The target is an N-acetyltransferase: MDDVFVHPSADVEDGAAVGAGTKVWHLAHVRSSARVGAGCVIGRNVYVDAGAVVGDRVKIQNNVSVYQGVTIEDEVFVGPCAVFTNDFRPRAQNPTWEITPTLVRRGASIGANATLVCGITVGEYAMVAAGSVVTRDVAPYQLVAGNPARPRGWVDAGGEVVSRDPATPPTGH

The starting binder is a nanobody, numbered sequentially along its chain: QVQLQESGGGLVQAGGSLRLSCAASGSTSNIYLMGWYRQAPGKQREFVAISVDKYTIYAGSVKGRFTISRDNAKNTVYLQMNSLEPEDTAVYYCNVVRNGEAYWGQGTQVTVSA

The predicted pose of the binder on its target:
């Protein structure tokens, strides 16, 4: 409440839930029935849709749309211009379309300009390299890159690469 | 268009329990989120609990005391409120998100006396 900063150019709709310590920057739009946790940074021109769920201490960089169907757990980083989809069979005229959800687990990092094709889970502390197109689940602590994204190695909880052998998961965190 | 019917509010002494329910009718296919918000006098509407996809999420102030559940066959969401405190006094609103649009009930009053 009093600990929430909302830039005057941002639009946080009545019925949005925004936790204490969260900062909402220029031109951001947080819809009614969106949930954003405590201690977050909601960057410039970020859209958080009705039904989108964002946990605590999440950083969402500029120009990201978090559509209905997307759930982002605590301590996730979403790089600028990352893209989430929510319709697996998109057509301009489809009266029976349904949400296909995406889950980004605790502590994961999504690189700038990455695309997450809906229906996937990004595992805890996983790292999606910038510019990647992710079409499959990402394992916890896995580093993926490319279009389509493929395993490239493993990271620790701090994001340091601990192996570039994607076949051998590390034994520690 | 979704219509929401809340029930179960009322007056209760501190430490007591209430169960709220909310039935959604009308165009109910593709309901993604069902949940509860509340508004105390002079305060902004605040999040209480939501059921979305495979998650249930609670406000910190109600965690461990309140339980949300849904019956998807009946398009109904429930809020079991235990160990009620005077600070829980508010109008409780049912919330549904369908196809990117939010729908709200008329609200039901919960009053918790010391």
């Amino acid at each position: 409440m009093d600990d929430v900063f909302v830039h005057p150019s941002a639009d946080v709709e009545d019925g949005a839930a925004v936790g204490a310590g969260t900062k909402v920057w220029h031109l951001a739009h947080v819809r009614s029935s969106a949930r954003v946790g405590a201690g977050c940074v909601i960057g410039r021109n970020v859209y958080v849709d009705a039904g989108a769920v964002v946990g605590d201490r999440v950083k969402i960089q500029n120009n990201v749309s978090v559509y209905q169907g997307v759930t982002i757990e605590d301590e996730v980083f979403v790089g600028p211009c990352a893209v989430f989809t929510n319709d697996f069979r998109p057509r301009a005229q489809n009266p029976t379309w349904e949400i296909t959800p995406t889950l980004v687990r605790r502590g994961a990092s999504i690189g700038a300009n990455a695309t997450l094709v809906c229906g996937i889970t990004v595992g805890e502390y996983a790292m999606v390299a910038a510019g990647s197109v992710v079409t499959r689940d990402v394992a916890p602590y896995q580093l993926v890159a490319g279009n389509p994204a493929r395993p490239r190695g493993w990271v620790d909880a701090g994001g340091e690469v601990v192996s570039r052998d994607p076949a051998t998961p590390p034994t520690g965190h | 268009q979704v219509q929401l019917q809340e029930s179960g509010g009322g007056l209760v002494q501190a430490g007591g329990s209430l169960r709220l329910s909310c039935a959604a009718s009308g165009s109910t296919s593709n309901i993604y989120l069902m949940g509860w918000y509340r508004q105390a006098p002079g305060k902004q509407r605040e999040f209480v609990a939501i059921s979305v996809d495979k998650y249930t999420i609670y406000a910190g102030s109600v965690k461990g005391r309140f339980t949300i559940s849904r019956d998807n066959a009946k398009n109904t969401v429930y809020l079991q409120m235990n160990s009620l405190e005077p600070e829980d006094t508010a109008v409780y609103y049912c919330n549904v998100v369908r196809n990117g649009e939010a729908y709200w009930g008329q609200g039901t009053q919960v009053t918790v006396s010391a």

All structures and effects on binding described here come from computational prediction, and none was measured in a lab.

## Mutant 1: Lys54Ile

The predicted outcome of Lys54Ile is a gain of affinity. Neither side chain at this CDR2 position makes a lasting contact with the target, and the binder's neighbouring Asp53 loses touch with target Pro101, so the contacts don't explain the gain. Ile54 joins the baseline.

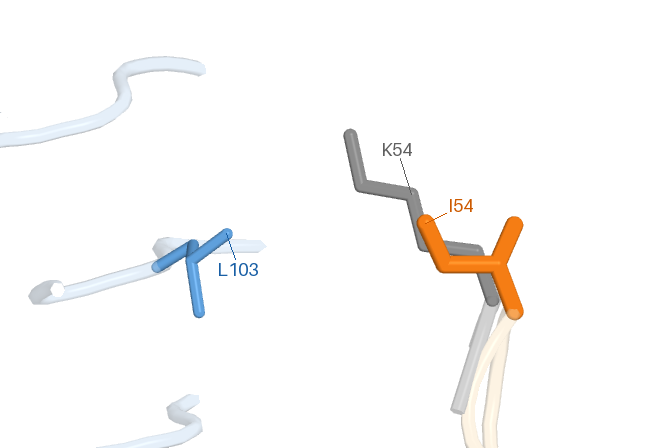
Lys54Ile near target Leu103, with the old side chain in gray, the new one in orange and the target residue in blue. Each close-up shows one of several predicted models, with close polar atoms joined by dashes; the discussion ignores those that don't recur across predictions.

## Mutant 2: Tyr55Lys and Ala102Thr

Following Tyr55Lys and Ala102Thr, the target is expected to be bound worse than by the baseline. In CDR2, Lys55 keeps the tyrosine's contact with target Leu103 and adds a salt bridge to target Glu73. In CDR3, Thr102 trades alanine's fit against target Ser32 for a hydrogen bond to target Ser33. The new polar contacts may not repay the cost of shedding water, though either swap could be responsible. Both are dropped.

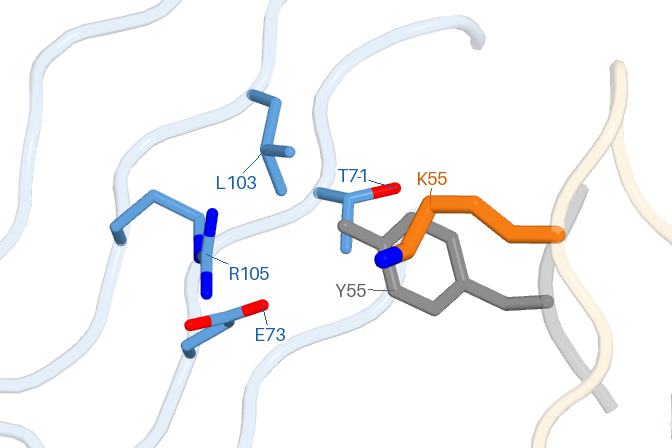
Tyr55Lys with target Thr71, Glu73, Leu103 and Arg105.

## Mutant 3: Ile50Val

Ile50Val leaves the binder's modelled hold looser than the baseline's. Ile50, in CDR2, only grazes target Arg35 and Val53, and valine, one carbon shorter, keeps no steady contact. Even that marginal reach seems useful, and Ile50 stays.

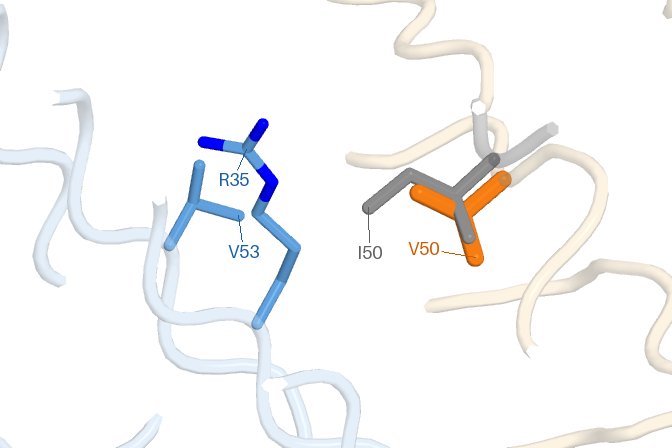
Ile50Val with target Arg35 and Val53.

## Mutant 4: Tyr55Ser

Binding after Tyr55Ser is predicted to be reduced. The tyrosine rests against target Leu103, whereas the small serine finds no regular partner. Several contacts shift elsewhere, but losing the ring's broad surface is the simplest explanation. The baseline keeps Tyr55.

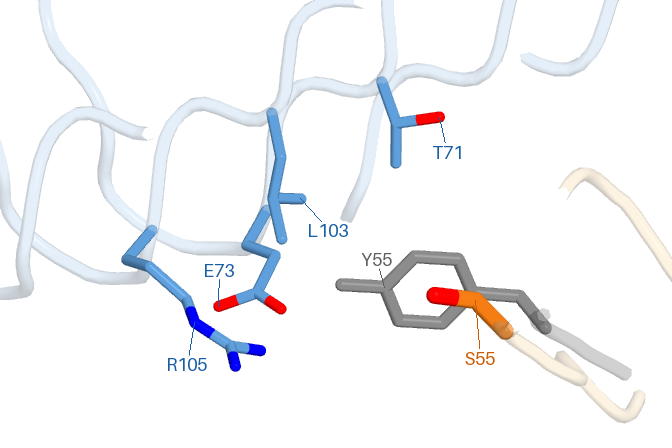
Tyr55Ser with target Thr71, Glu73, Leu103 and Arg105.

## Mutant 5: Gly100Ser

The computed effect of Gly100Ser is better target engagement than the baseline's. Gly100, in CDR3, offers only a backbone hydrogen bond to target Arg31. Serine keeps it, adds a backbone bond to target Gln68, and uses its hydroxyl to bond with target Asp49 and Gln68. A small polar side chain apparently suits this polar patch of loops, and Ser100 is carried forward with Ile54.

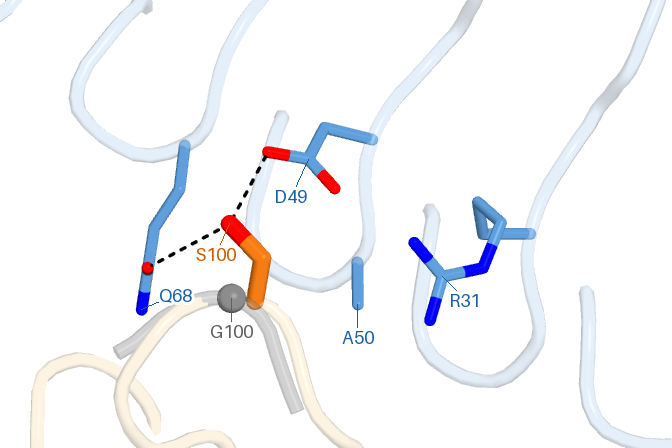
Gly100Ser with target Arg31, Asp49, Ala50 and Gln68.

## Mutant 6: Asn30Met and Tyr32Ile

For the CDR1 swaps Asn30Met and Tyr32Ile, the prediction is a loss of affinity. Tyr32 lies across target Gly51, Gln68, Gly69 and Ile99 and hydrogen-bonds to the Gly69 backbone, while isoleucine retains only Ile99. Met30 replaces a hydrogen bond to the backbone of target Trp97 with nonpolar contact to that residue and Ile99. Losing the tyrosine is a plausible cause, but the pair doesn't isolate it. Neither swap is kept.

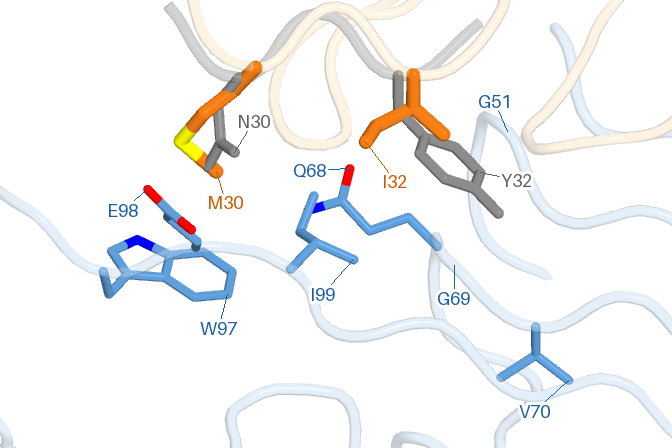
Asn30Met and Tyr32Ile with target residues including Gly51, Gln68, Gly69, Trp97 and Ile99.

## Mutant 7: Tyr32Ser and Leu33Asp

With Tyr32Ser and Leu33Asp, the target is expected to be bound far worse than by the baseline. The mutant cannot be placed reliably on the target, so its contacts are unknown. Both original side chains cover target Gly51, and removing a ring while putting a charge beside that spot could disrupt the whole patch. The baseline stands.

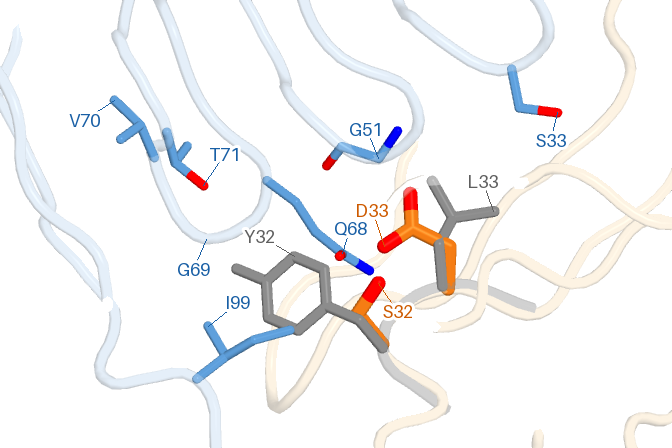
Tyr32Ser and Leu33Asp laid onto the earlier design's pose, with target residues including Gly51, Gln68, Gly69 and Ile99.

## Mutant 8: Tyr32Ser and Val52Thr

Tyr32Ser with Val52Thr leaves the predicted hold about as it was. Ser32 gives up most of the tyrosine's contacts but touches and hydrogen-bonds to target Gln68. In CDR2, Val52 sits against target Val53, whereas Thr52 just brushes it and target Thr71.

New contacts may compensate, as binder Asn30 reaches target Gln68 and Ile99, and binder Ile54 meets target Pro101. Since Ser32 is tolerated here, Leu33Asp becomes the likelier culprit in the previous mutant. The baseline is unchanged.

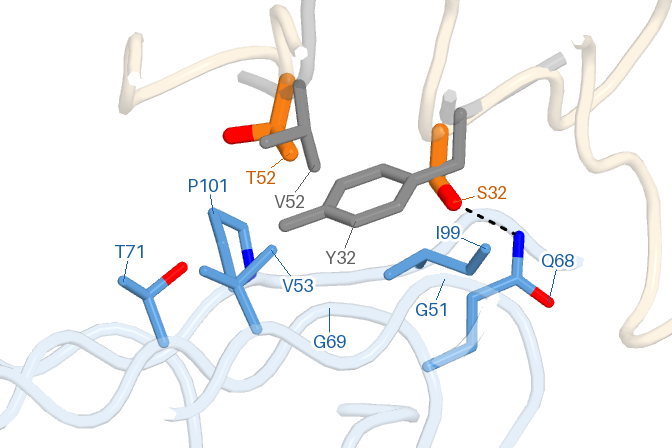
Tyr32Ser and Val52Thr with target residues including Val53, Gln68, Thr71 and Ile99.

## Mutant 9: Tyr32Met and Tyr55Phe

Modelled binding after Tyr32Met and Tyr55Phe is reduced. Met32 still touches target Gln68 and Ile99 but loses Gly51 and Gly69. In the current baseline, Tyr55 leans on target Thr71 and Leu103 and hydrogen-bonds to target Glu73 and Arg105, and phenylalanine preserves only the packing. Each swap removes a bonding hydroxyl, so either may contribute, and neither is kept.

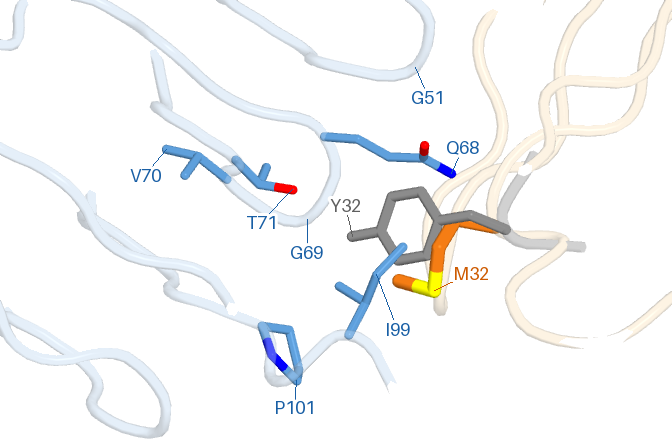
Tyr32Met with target residues including Gly51, Gln68, Gly69 and Ile99.

## Mutant 10: Ser100Tyr

Ser100Tyr lowers computed target engagement relative to the baseline. The ring contacts target Asp49, Gln68 and Trp97 and hydrogen-bonds to target Asn86, but serine's bonds to Asp49 and Gln68 disappear. Binder Tyr55 also loses its bond to target Glu73. Extra surface seems a poor substitute for a well-placed small hydroxyl, and Ser100 stays.

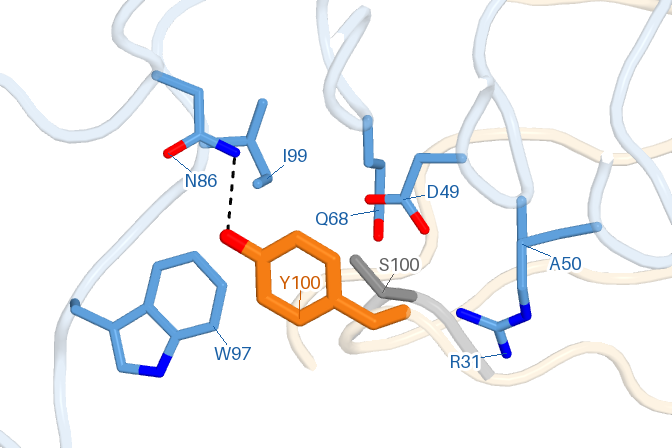
Ser100Tyr with target residues including Asp49, Gln68, Asn86 and Trp97.

## Mutant 11: Ala102Asn

The predicted outcome of Ala102Asn is a large loss of affinity. Asparagine keeps alanine's contact with target Ser32 and adds hydrogen bonds to that residue's backbone and to target Ser33. Over in CDR2, however, Val52 parts from target Val53, and Tyr55 loses its bond to target Glu73. The larger side chain may nudge the binder out of its seating. Ala102 is retained.

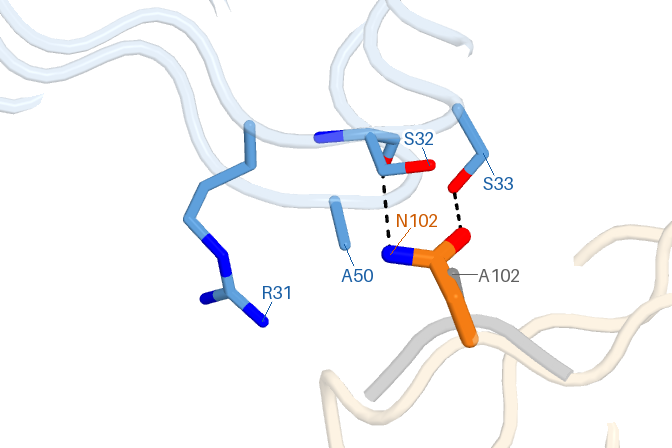
Ala102Asn with target Arg31, Ser32, Ser33 and Ala50.

## Mutant 12: Tyr55Phe and Ser100Val

Following Tyr55Phe and Ser100Val, the target is expected to be bound far worse than by the baseline. No trustworthy arrangement of the complex emerges. The swaps remove the hydroxyls that bond to target Glu73 and Arg105 on one side and Asp49 and Gln68 on the other, which may weaken both anchors at once. Both are discarded.

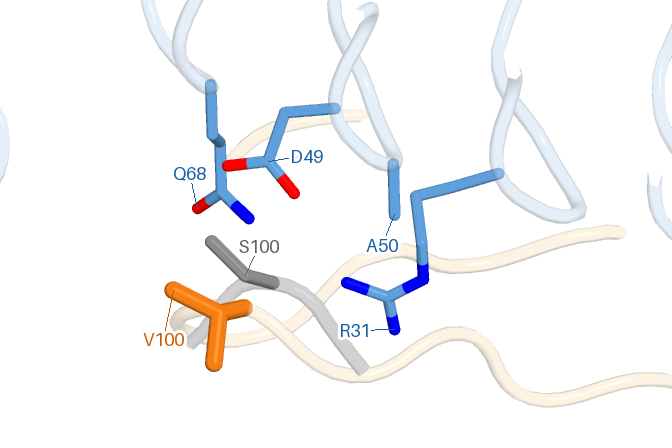
Ser100Val with target Arg31, Asp49, Ala50 and Gln68.

## Mutant 13: Asn95Asp and Ser100Gln

Asn95Asp and Ser100Gln, both in CDR3, leave the modelled hold looser. Asp95 keeps asparagine's hydrogen bond to target Ser33 but introduces a charge. Gln100 preserves the backbone bonds and the bond to target Asp49, yet its side chain only rests against target Gln68 without bonding. Either charge or bulk could be the cost, and the baseline stands.

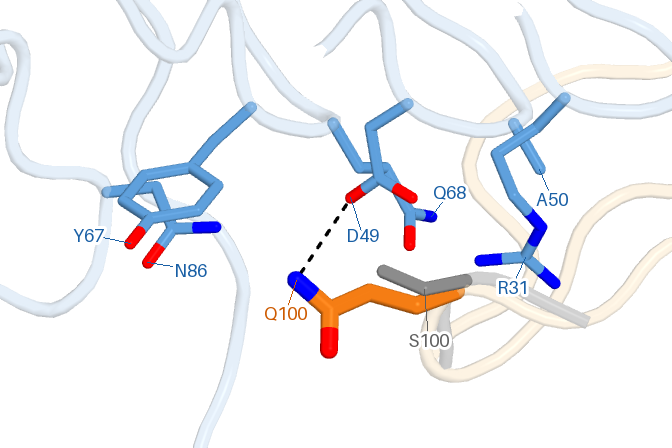
Ser100Gln with target residues including Arg31, Asp49 and Gln68.

## Mutant 14: Tyr55Glu

Binding after Tyr55Glu is predicted to fall. The tyrosine's packing and hydrogen bonds vanish, and a negative charge lands close to target Glu73. Repulsion probably compounds the loss of the ring, so Tyr55 stays.

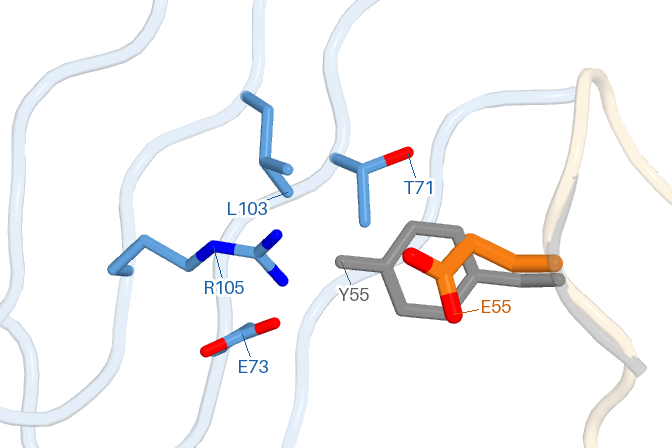
Tyr55Glu with target Thr71, Glu73, Leu103 and Arg105.

## Mutant 15: Val52Thr and Asp53Ile

The computed effect of Val52Thr and Asp53Ile is far better engagement than the baseline's. Thr52 trades valine's firm contact with target Val53 for a light touch there and on target Gly51. Ile53 meets target Pro101 as the aspartate does, but a hydrocarbon should suit proline's nonpolar ring better. Binder Ile54 also settles against Pro101, while Tyr55 and Val97 gain packing with target Glu73 and Gln68, respectively.

Val52Thr was part of a neutral pair earlier, which hints that Asp53Ile matters more, though neither is tested alone. Both are kept.

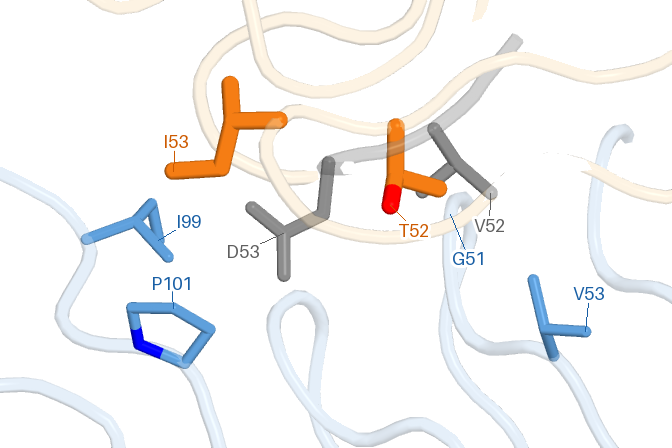
Val52Thr and Asp53Ile with target Gly51, Val53, Ile99 and Pro101.

## What the predictions favor

The best design carries Val52Thr, Asp53Ile, Lys54Ile and Gly100Ser, and is predicted to bind far better than the starting nanobody: QVQLQESGGGLVQAGGSLRLSCAASGSTSNIYLMGWYRQAPGKQREFVAISTIIYTIYAGSVKGRFTISRDNAKNTVYLQMNSLEPEDTAVYYCNVVRNSEAYWGQGTQVTVSA

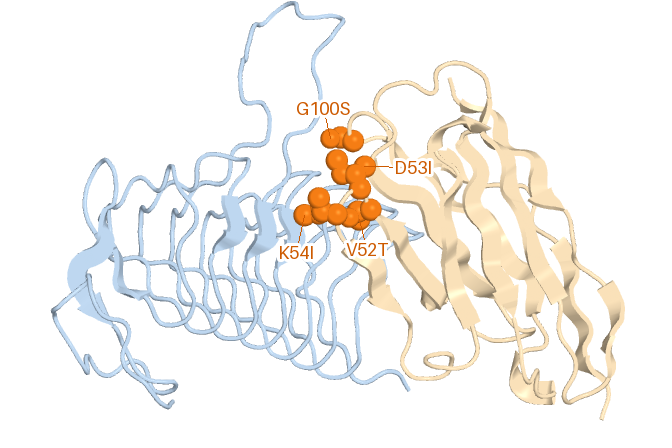
The final complex, with the target in pale blue, the binder in pale orange and the side chains changed from the start as orange spheres.

In CDR2, the predictions favor nonpolar side chains at 53 and 54 against target Pro101, isoleucine's reach at 50, and a tyrosine at 55 that both covers target Thr71 and Leu103 and bonds to Glu73. In CDR3 they favor small residues, with serine at 100 bonding to target Asp49 and Gln68 and alanine at 102 beside target Ser32. Binder Tyr32, Leu33 and Val97 cover the loops around target Gly51 and Gln68, although serine at 32 is tolerated alongside Thr52.

The predictions argue against enlarging binder Ser100 or Ala102, replacing Tyr55 and, less certainly, putting a charge at 33. Extra hydrogen bonds seem to help only when the side chain fits without disturbing the rest of the interface.